# Mutating a minibinder against RaiA

The target is the ribosome-associated translation inhibitor RaiA from the Patescibacteria group, possibly just one domain of it. Its binding site combines helical residues with neighbouring loops and strands.

Target sequence: MNINIKGTGIELIPEIYNYLSKKLSALGKFVTDDDTGACANVEIGKTTNKQKNGEIFFTEINFTVRGIDSRVKAYGDSLMSSMDKAKDLALEKLRTEKDKLTSH

Starting minibinder, 90 residues: PPLSNLERVRIMLELVRDLAEGKLEANNVTEEQKRRFREFIYGVPSNSPEVPEIKAEIQELARRFLRSRGINPDDMDPDEVKLEVYAQVQ

Predicted starting complex, target first:
């Protein structure tokens, strides 16, 4: 699965990029090898907009699996919480879709 | 002129202590301080016994800083703590 990450309002130094890429590789758990077009485009960073409760970090994941486009977005008070929330939302969508395909 | 490994960790210790104690706000971290943080994340070799001890103190203060921002660091490993503090000061 191709995973591309861009930062907004935060510099994604190689150590952060590599950490995020490793954590987001979990999205590949529900992607089959024959789905060569499977990809995720991730935007992660700090918002410039006023956010209540100090949740200024966001992660948005736009992903294509089996030709189906999906989008999730989450906010958090930290880089890692926004990323973990968005990752879990994407995994839930992928797991639900796999369960539909494998019901006997 | 390049800084020694001991000087690098002492500069980082003071930076993180100031953040943890509220003497330096995240929004007031200078570009030079961010550059030193990036160097610290990249790694400082432990070429004397003081360096590991100072790194451990930096970890404790970094976790204190995150708690002061409402972020629970208990499930974070040491590298995650460093990366999150860096993100907070951007």
């Amino acid at each position: 699965m191709n995973i591309n990450i861009k930062g907004t309002g935060i510099e994604l130094i190689p150590e952060i990029y590599n950490y995020l890429s490793k954590k987001l590789s979990a999205l590949g758990k529900f992607v089959t090898d024959d789905d060569t077009g499977a990809c995720a485009n991730v935007e992660i960073g700090k918002t410039t907009n006023k956010q209540k409760n100090g949740e200024i970090f966001f992660t948005e994941i736009n992903f294509t699996v089996r030709g189906i486009d999906s989008r999730v977005k989450a906010y958090g008070d930290s880089l890692m919480s926004s990323m973990d929330k968005a990752k879990d939302l994407a995994l839930e969508k992928l797991r639900t879709e796999k369960d539909k395909l494998t019901s006997h | 002129p390049p800084l020694s490994n001991l000087e690098r960790v002492r500069i980082m210790l003071e930076l993180v202590r100031d953040l943890a104690e509220g003497k330096l706000e995240a929004n007031n971290v200078t570009e030079e301080q961010k550059r030193r943080f990036r160097e610290f994340i990249y790694g400082v070799p432990s070429n004397s016994p003081e360096v590991p001890e100072i790194k451990a103190e930096i970890q404790e203060l970094a976790r204190r800083f995150l708690r002061s921002r409402g972020i629970n660091p208990d499930d974070m490993d040491p590298d995650e703590v460093k990366l999150e503090v860096y993100a907070q000061v951007q």

In the starting complex, the binder's second helix lies against target E11, I13 and E15. Its fourth helix runs across target I13, I16, Y19, F57 and the stretch from D77 to M80.

Every structure and effect described here is computed, and none comes from a binding measurement. Each candidate is compared with its parent, the best design up to that point. Mutations always refer to the binder.

## R38→N and Y86→M

With R38→N and Y86→M, the candidate is predicted to bind far worse. In the parent, R38 forms a salt bridge with target E11 and rests on I13, while Y86 hydrogen-bonds to E11 and covers target I13 and I16. The mutant cannot be placed reliably. Losing both polar links to E11 is a plausible cause, though the two effects cannot be separated.

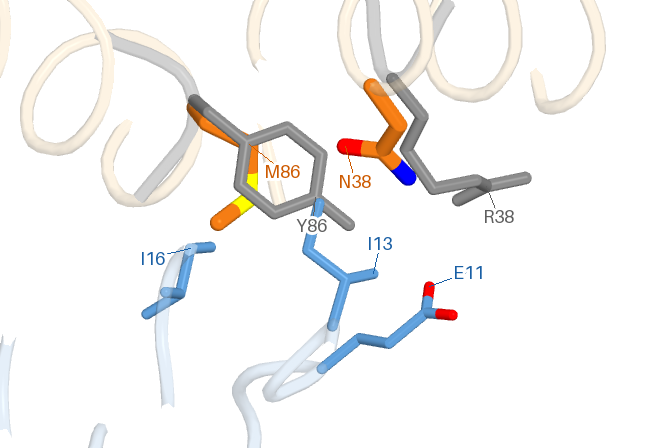
R38→N and Y86→M beside target E11, I13 and I16, with old side chains gray, new ones orange and target residues blue. These views use one predicted model apiece and draw its polar contacts as dashes; the text counts only contacts that most of the models share.

## P1→Q and R64→E

The predicted effect of P1→Q with R64→E is neutral. Neither the N-terminal residue nor position 64, in the third helix, keeps contact with the target before or after, which probably explains why even a charge reversal passes. The parent stays.

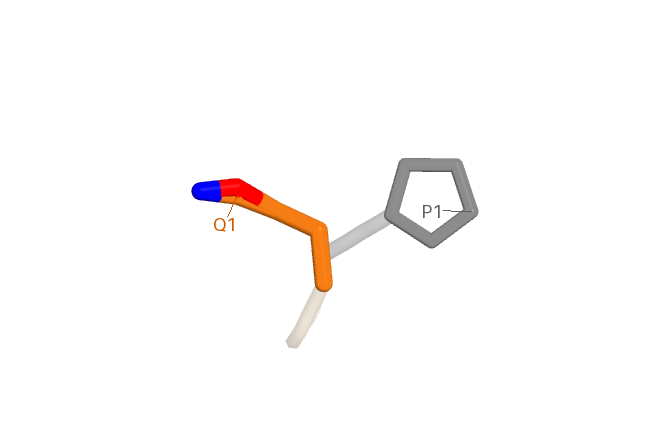
P1→Q, with the old binder laid onto the new pose and no target residue close enough to draw.

## L83→F and E84→L

Pairing L83→F with E84→L makes the candidate much less likely to bind, by the model. In the fourth helix, L83 sits against target I16 and Y19, and E84 lies along target S78 and L79, hydrogen-bonding to the backbone of L79 and M80. Leucine cannot make those bonds and phenylalanine may crowd its neighbours, but no dependable complex emerges to show which matters.

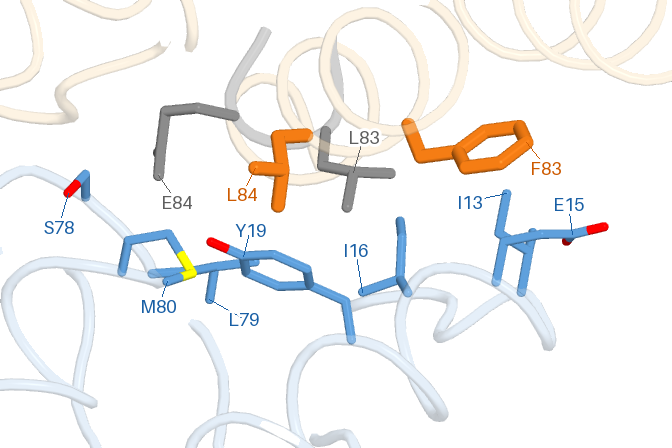
L83→F and E84→L among target residues including I16, Y19, S78, L79 and M80.

## P78→D

P78→D underperforms badly in silico, and the binder's placement becomes uncertain. This fourth-helix proline has no lasting contact with the target, so the contacts do not explain the drop.

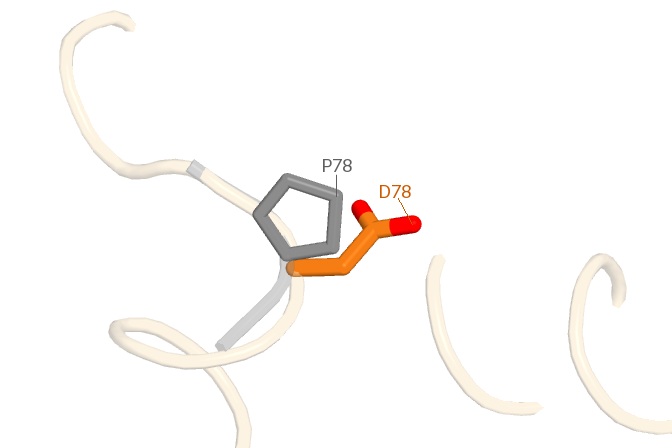
P78→D laid onto the parent's pose, with no target residue close enough to draw.

## E84→M

E84→M alone has a strongly negative predicted effect, leaving no trustworthy binding mode. Methionine has roughly glutamate's reach but lacks its carboxylate. I infer that the hydrogen bonds to the backbone of target L79 and M80 matter more than filling the space.

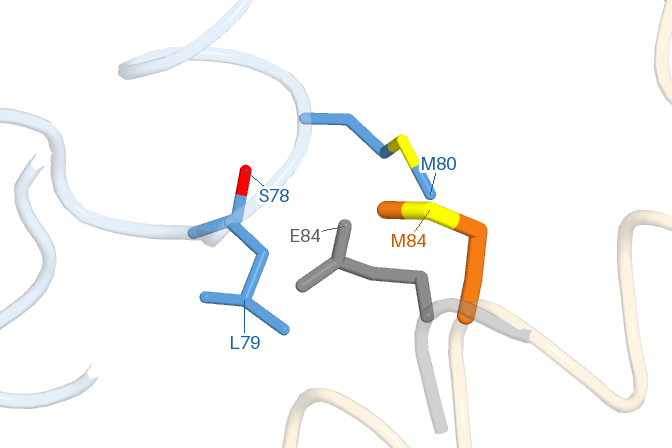
E84→M beside target S78, L79 and M80.

## E80→I and Q90→K

The candidate carrying E80→I and Q90→K is expected to be a far weaker binder. Binder E80 hydrogen-bonds to target Y19 and leans on Y19 and M80, while the terminal Q90 touches target I10. Isoleucine gives up that bond and lysine adds a charge. Either might explain why the model cannot settle on a complex.

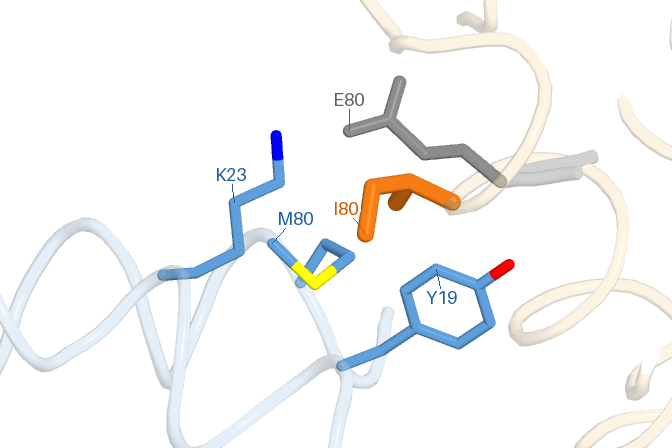
E80→I beside target Y19, K23 and M80.

## Y42→Q

Y42→Q is predicted to bind better and becomes the new parent. The tyrosine, in the second helix, lies against target E15, whereas glutamine only grazes it. The gain comes with less contact, so a smaller, flexible polar group may suit this acidic neighbour better than an aromatic ring.

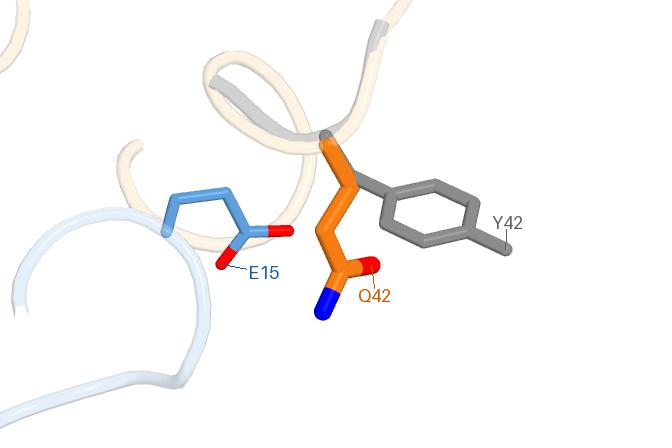
Y42→Q beside target E15.

## Y86→Q

Y86→Q has a large negative predicted effect. The parent's ring covers target I13 and I16, and glutamine scarcely reaches either. Binder Q90 picks up contact with target E11, including a hydrogen bond to its backbone, but this apparently cannot replace the lost hydrophobic cover.

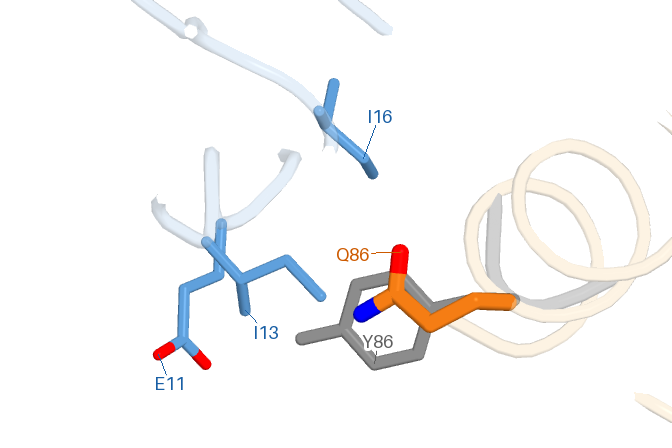
Y86→Q beside target E11, I13 and I16.

## I71→K and E84→R

Together, I71→K and E84→R are predicted to bind much worse, with no reliable placement. In the parent, loop residue I71 rests on target D77 and S78. Arginine at 84 puts a hydrogen-bond donor where an acceptor met the target backbone, which fits the earlier losses there, although the lysine may contribute.

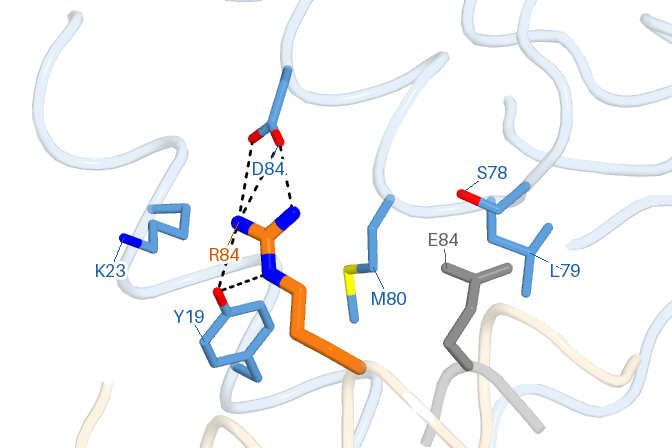
E84→R with target residues including Y19, S78, L79 and M80.

## Q42→L

With Q42→L, the candidate underperforms in silico and is set aside. Glutamine grazes target E15, and leucine brushes both P14 and E15, while binder Y86 gains a hydrogen bond to the backbone of target E11. Since glutamine beats both leucine and tyrosine, this edge of the interface seems to prefer a polar side chain to a largely hydrophobic one.

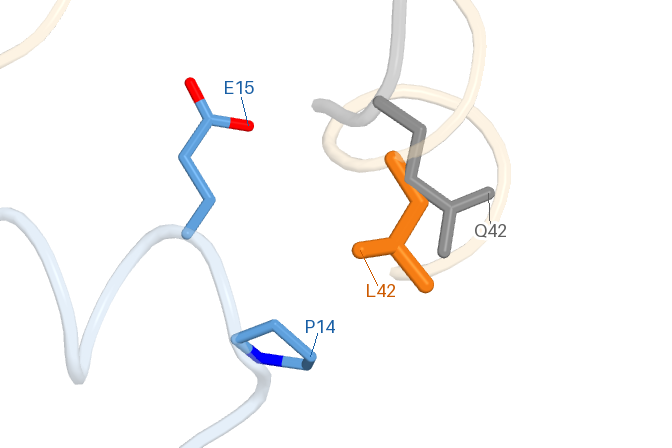
Q42→L beside target P14 and E15.

## P78→D on the Q42 parent

On this parent, P78→D leaves predicted binding about the same and is not kept. Neither residue holds a contact with the target. The earlier large drop therefore does not look like a general need for proline, and the contacts leave the difference unexplained.

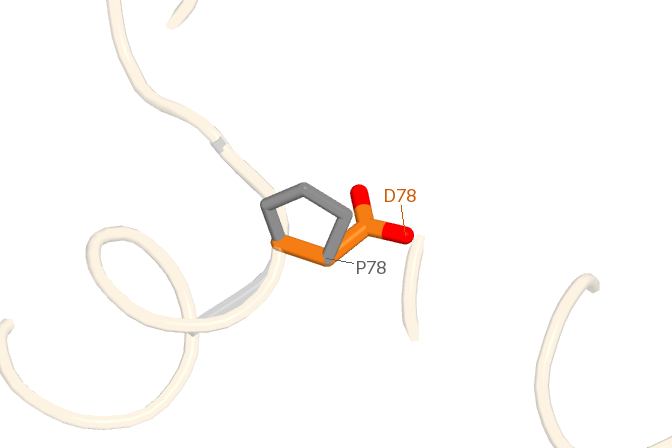
P78→D, with no target residue close enough to draw.

## R38→L and E80→D

Combining R38→L and E80→D gives what is expected to be a weaker binder. Leucine keeps the contact with target I13 but loses the salt bridge to E11. The shorter aspartate still touches target Y19 and M80, without the hydrogen bond to Y19. Binder L83 also trades its contacts with target I16 and Y19 for M80. The lost polar links probably matter, but neither mutation can be blamed alone.

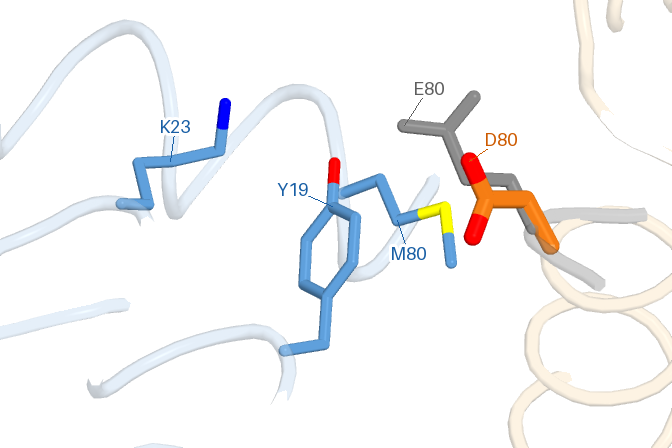
E80→D beside target Y19, K23 and M80.

## L83→K

By the model, L83→K is far less likely to bind, and no convincing complex forms. The leucine nestles against target E15, I16 and Y19. Lysine could in principle pair with E15, but burying its charge against the other two is presumably too costly.

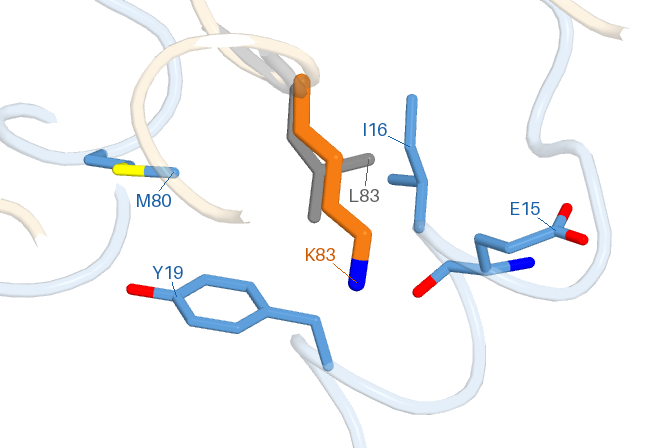
L83→K laid onto the parent's pose, beside target E15, I16, Y19 and M80.

## V16→I and P52→I

With V16→I and P52→I, the candidate outperforms its parent in silico and replaces it. These positions, in the binder's first and third helices, have no persistent target contact in either form. Elsewhere, binder A87 regains a backbone hydrogen bond to target K46 that the starting design had. Better internal packing or a more regular helix could be responsible, but the contacts establish neither, and the credit belongs to the pair.

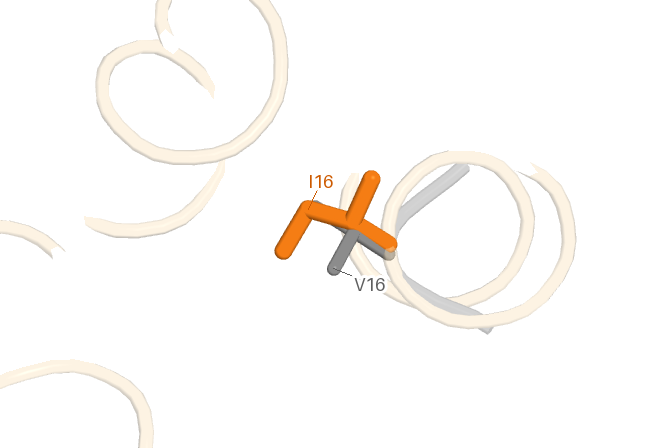
V16→I, with no target residue close enough to draw.

## D79→E

D79→E makes no appreciable difference to predicted binding, so the parent stands. Although it lies in the fourth helix, binder position 79 does not engage the target with either acid, and the charge is conserved.

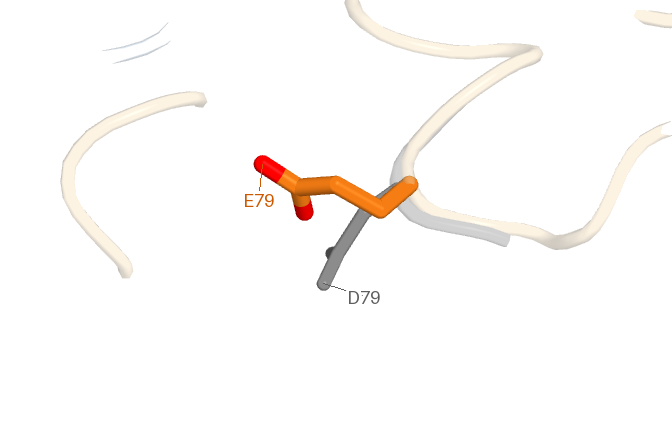
D79→E, with no target residue close enough to draw.

## N47→G

N47→G performs on a par with the parent in silico and is not adopted. This loop position makes no sustained target contact as either residue, so removing its side chain apparently costs the interface nothing.

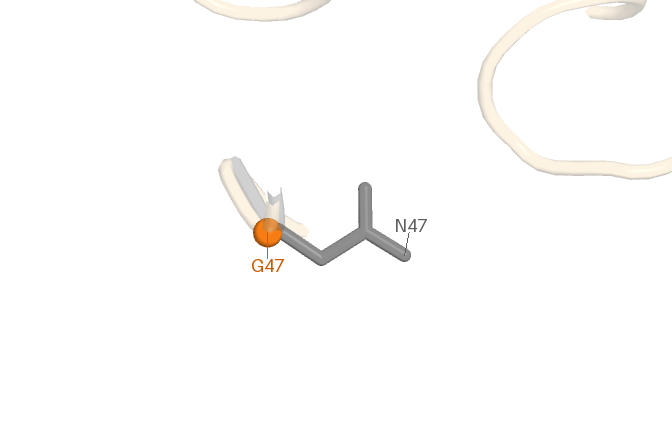
N47→G, with no target residue close enough to draw.

## N47→G and P49→E

N47→G together with P49→E is about as likely to bind as the parent, by the model. Position 49, in the third helix, also stays clear of the interface before and after. Neither mutation is carried forward.

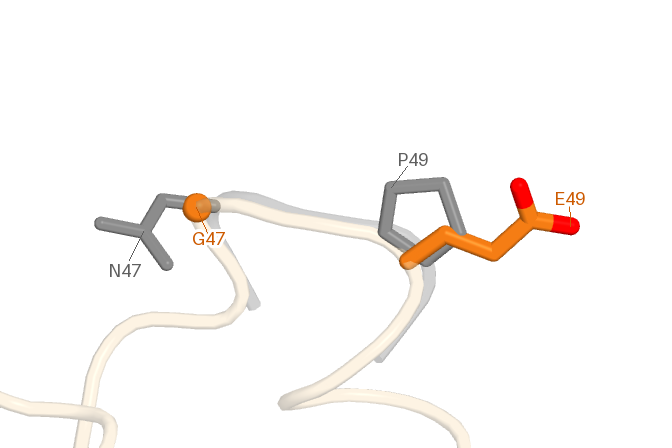
N47→G and P49→E, with no target residue close enough to draw.

## E84→K and A87→N

The predicted effect of E84→K with A87→N is severely negative, and the binding mode is left unresolved. Lysine cannot accept glutamate's hydrogen bonds from the backbone of target L79 and M80. Binder A87 fits against target F57 and L79 while its backbone bonds to K46, so asparagine may be too large and polar. Its share of the loss is unknown.

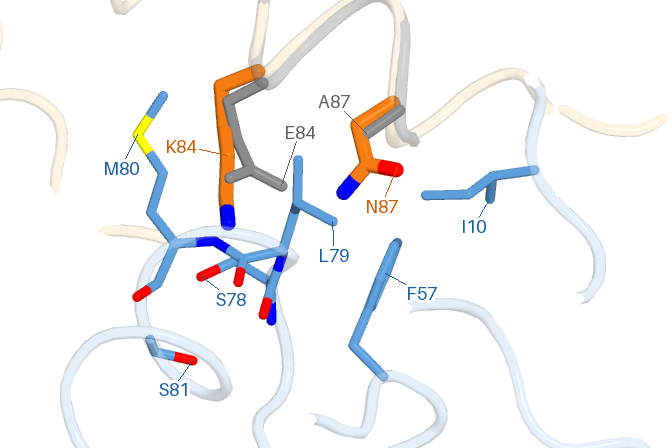
E84→K and A87→N laid onto the parent's pose, with target residues including F57, S78, L79 and M80.

## The resulting design

The best design carries V16→I, Y42→Q and P52→I. It is predicted to bind far better than the start, with a confidently modelled interface.

Final sequence: PPLSNLERVRIMLELIRDLAEGKLEANNVTEEQKRRFREFIQGVPSNSPEVIEIKAEIQELARRFLRSRGINPDDMDPDEVKLEVYAQVQ

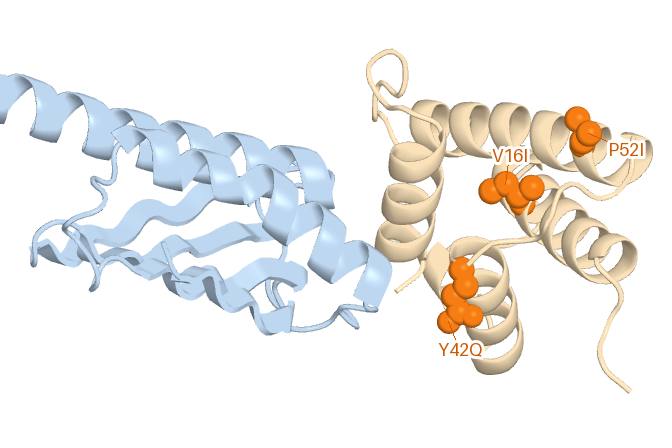
The whole final complex, with the target pale blue, the binder pale orange and side chains that differ from the start as orange spheres.

## What RaiA wants from a binder

The predictions favor an interface carried by the binder's fourth helix. Position 84 wants glutamate, accepting hydrogen bonds from the backbone of target L79 and M80. Every candidate with a hydrophobic or basic residue there is predicted to bind far worse. Leucine at 83 and tyrosine at 86 cover the patch formed by target I13, I16 and Y19, where lysine at 83 and glutamine at 86 are best avoided.

Around this core, the models support keeping R38 for target E11, E80 for target Y19 and the small A87 against target F57, though these are only ever mutated in pairs. Binder I41, I71, Q88 and Q90 complete the interface, without being tested individually.

Beside target E15, the predictions favor glutamine at 42 over tyrosine or leucine. Away from the interface, most mutations are computed to be neutral, but the I16 and I52 pair is worth keeping.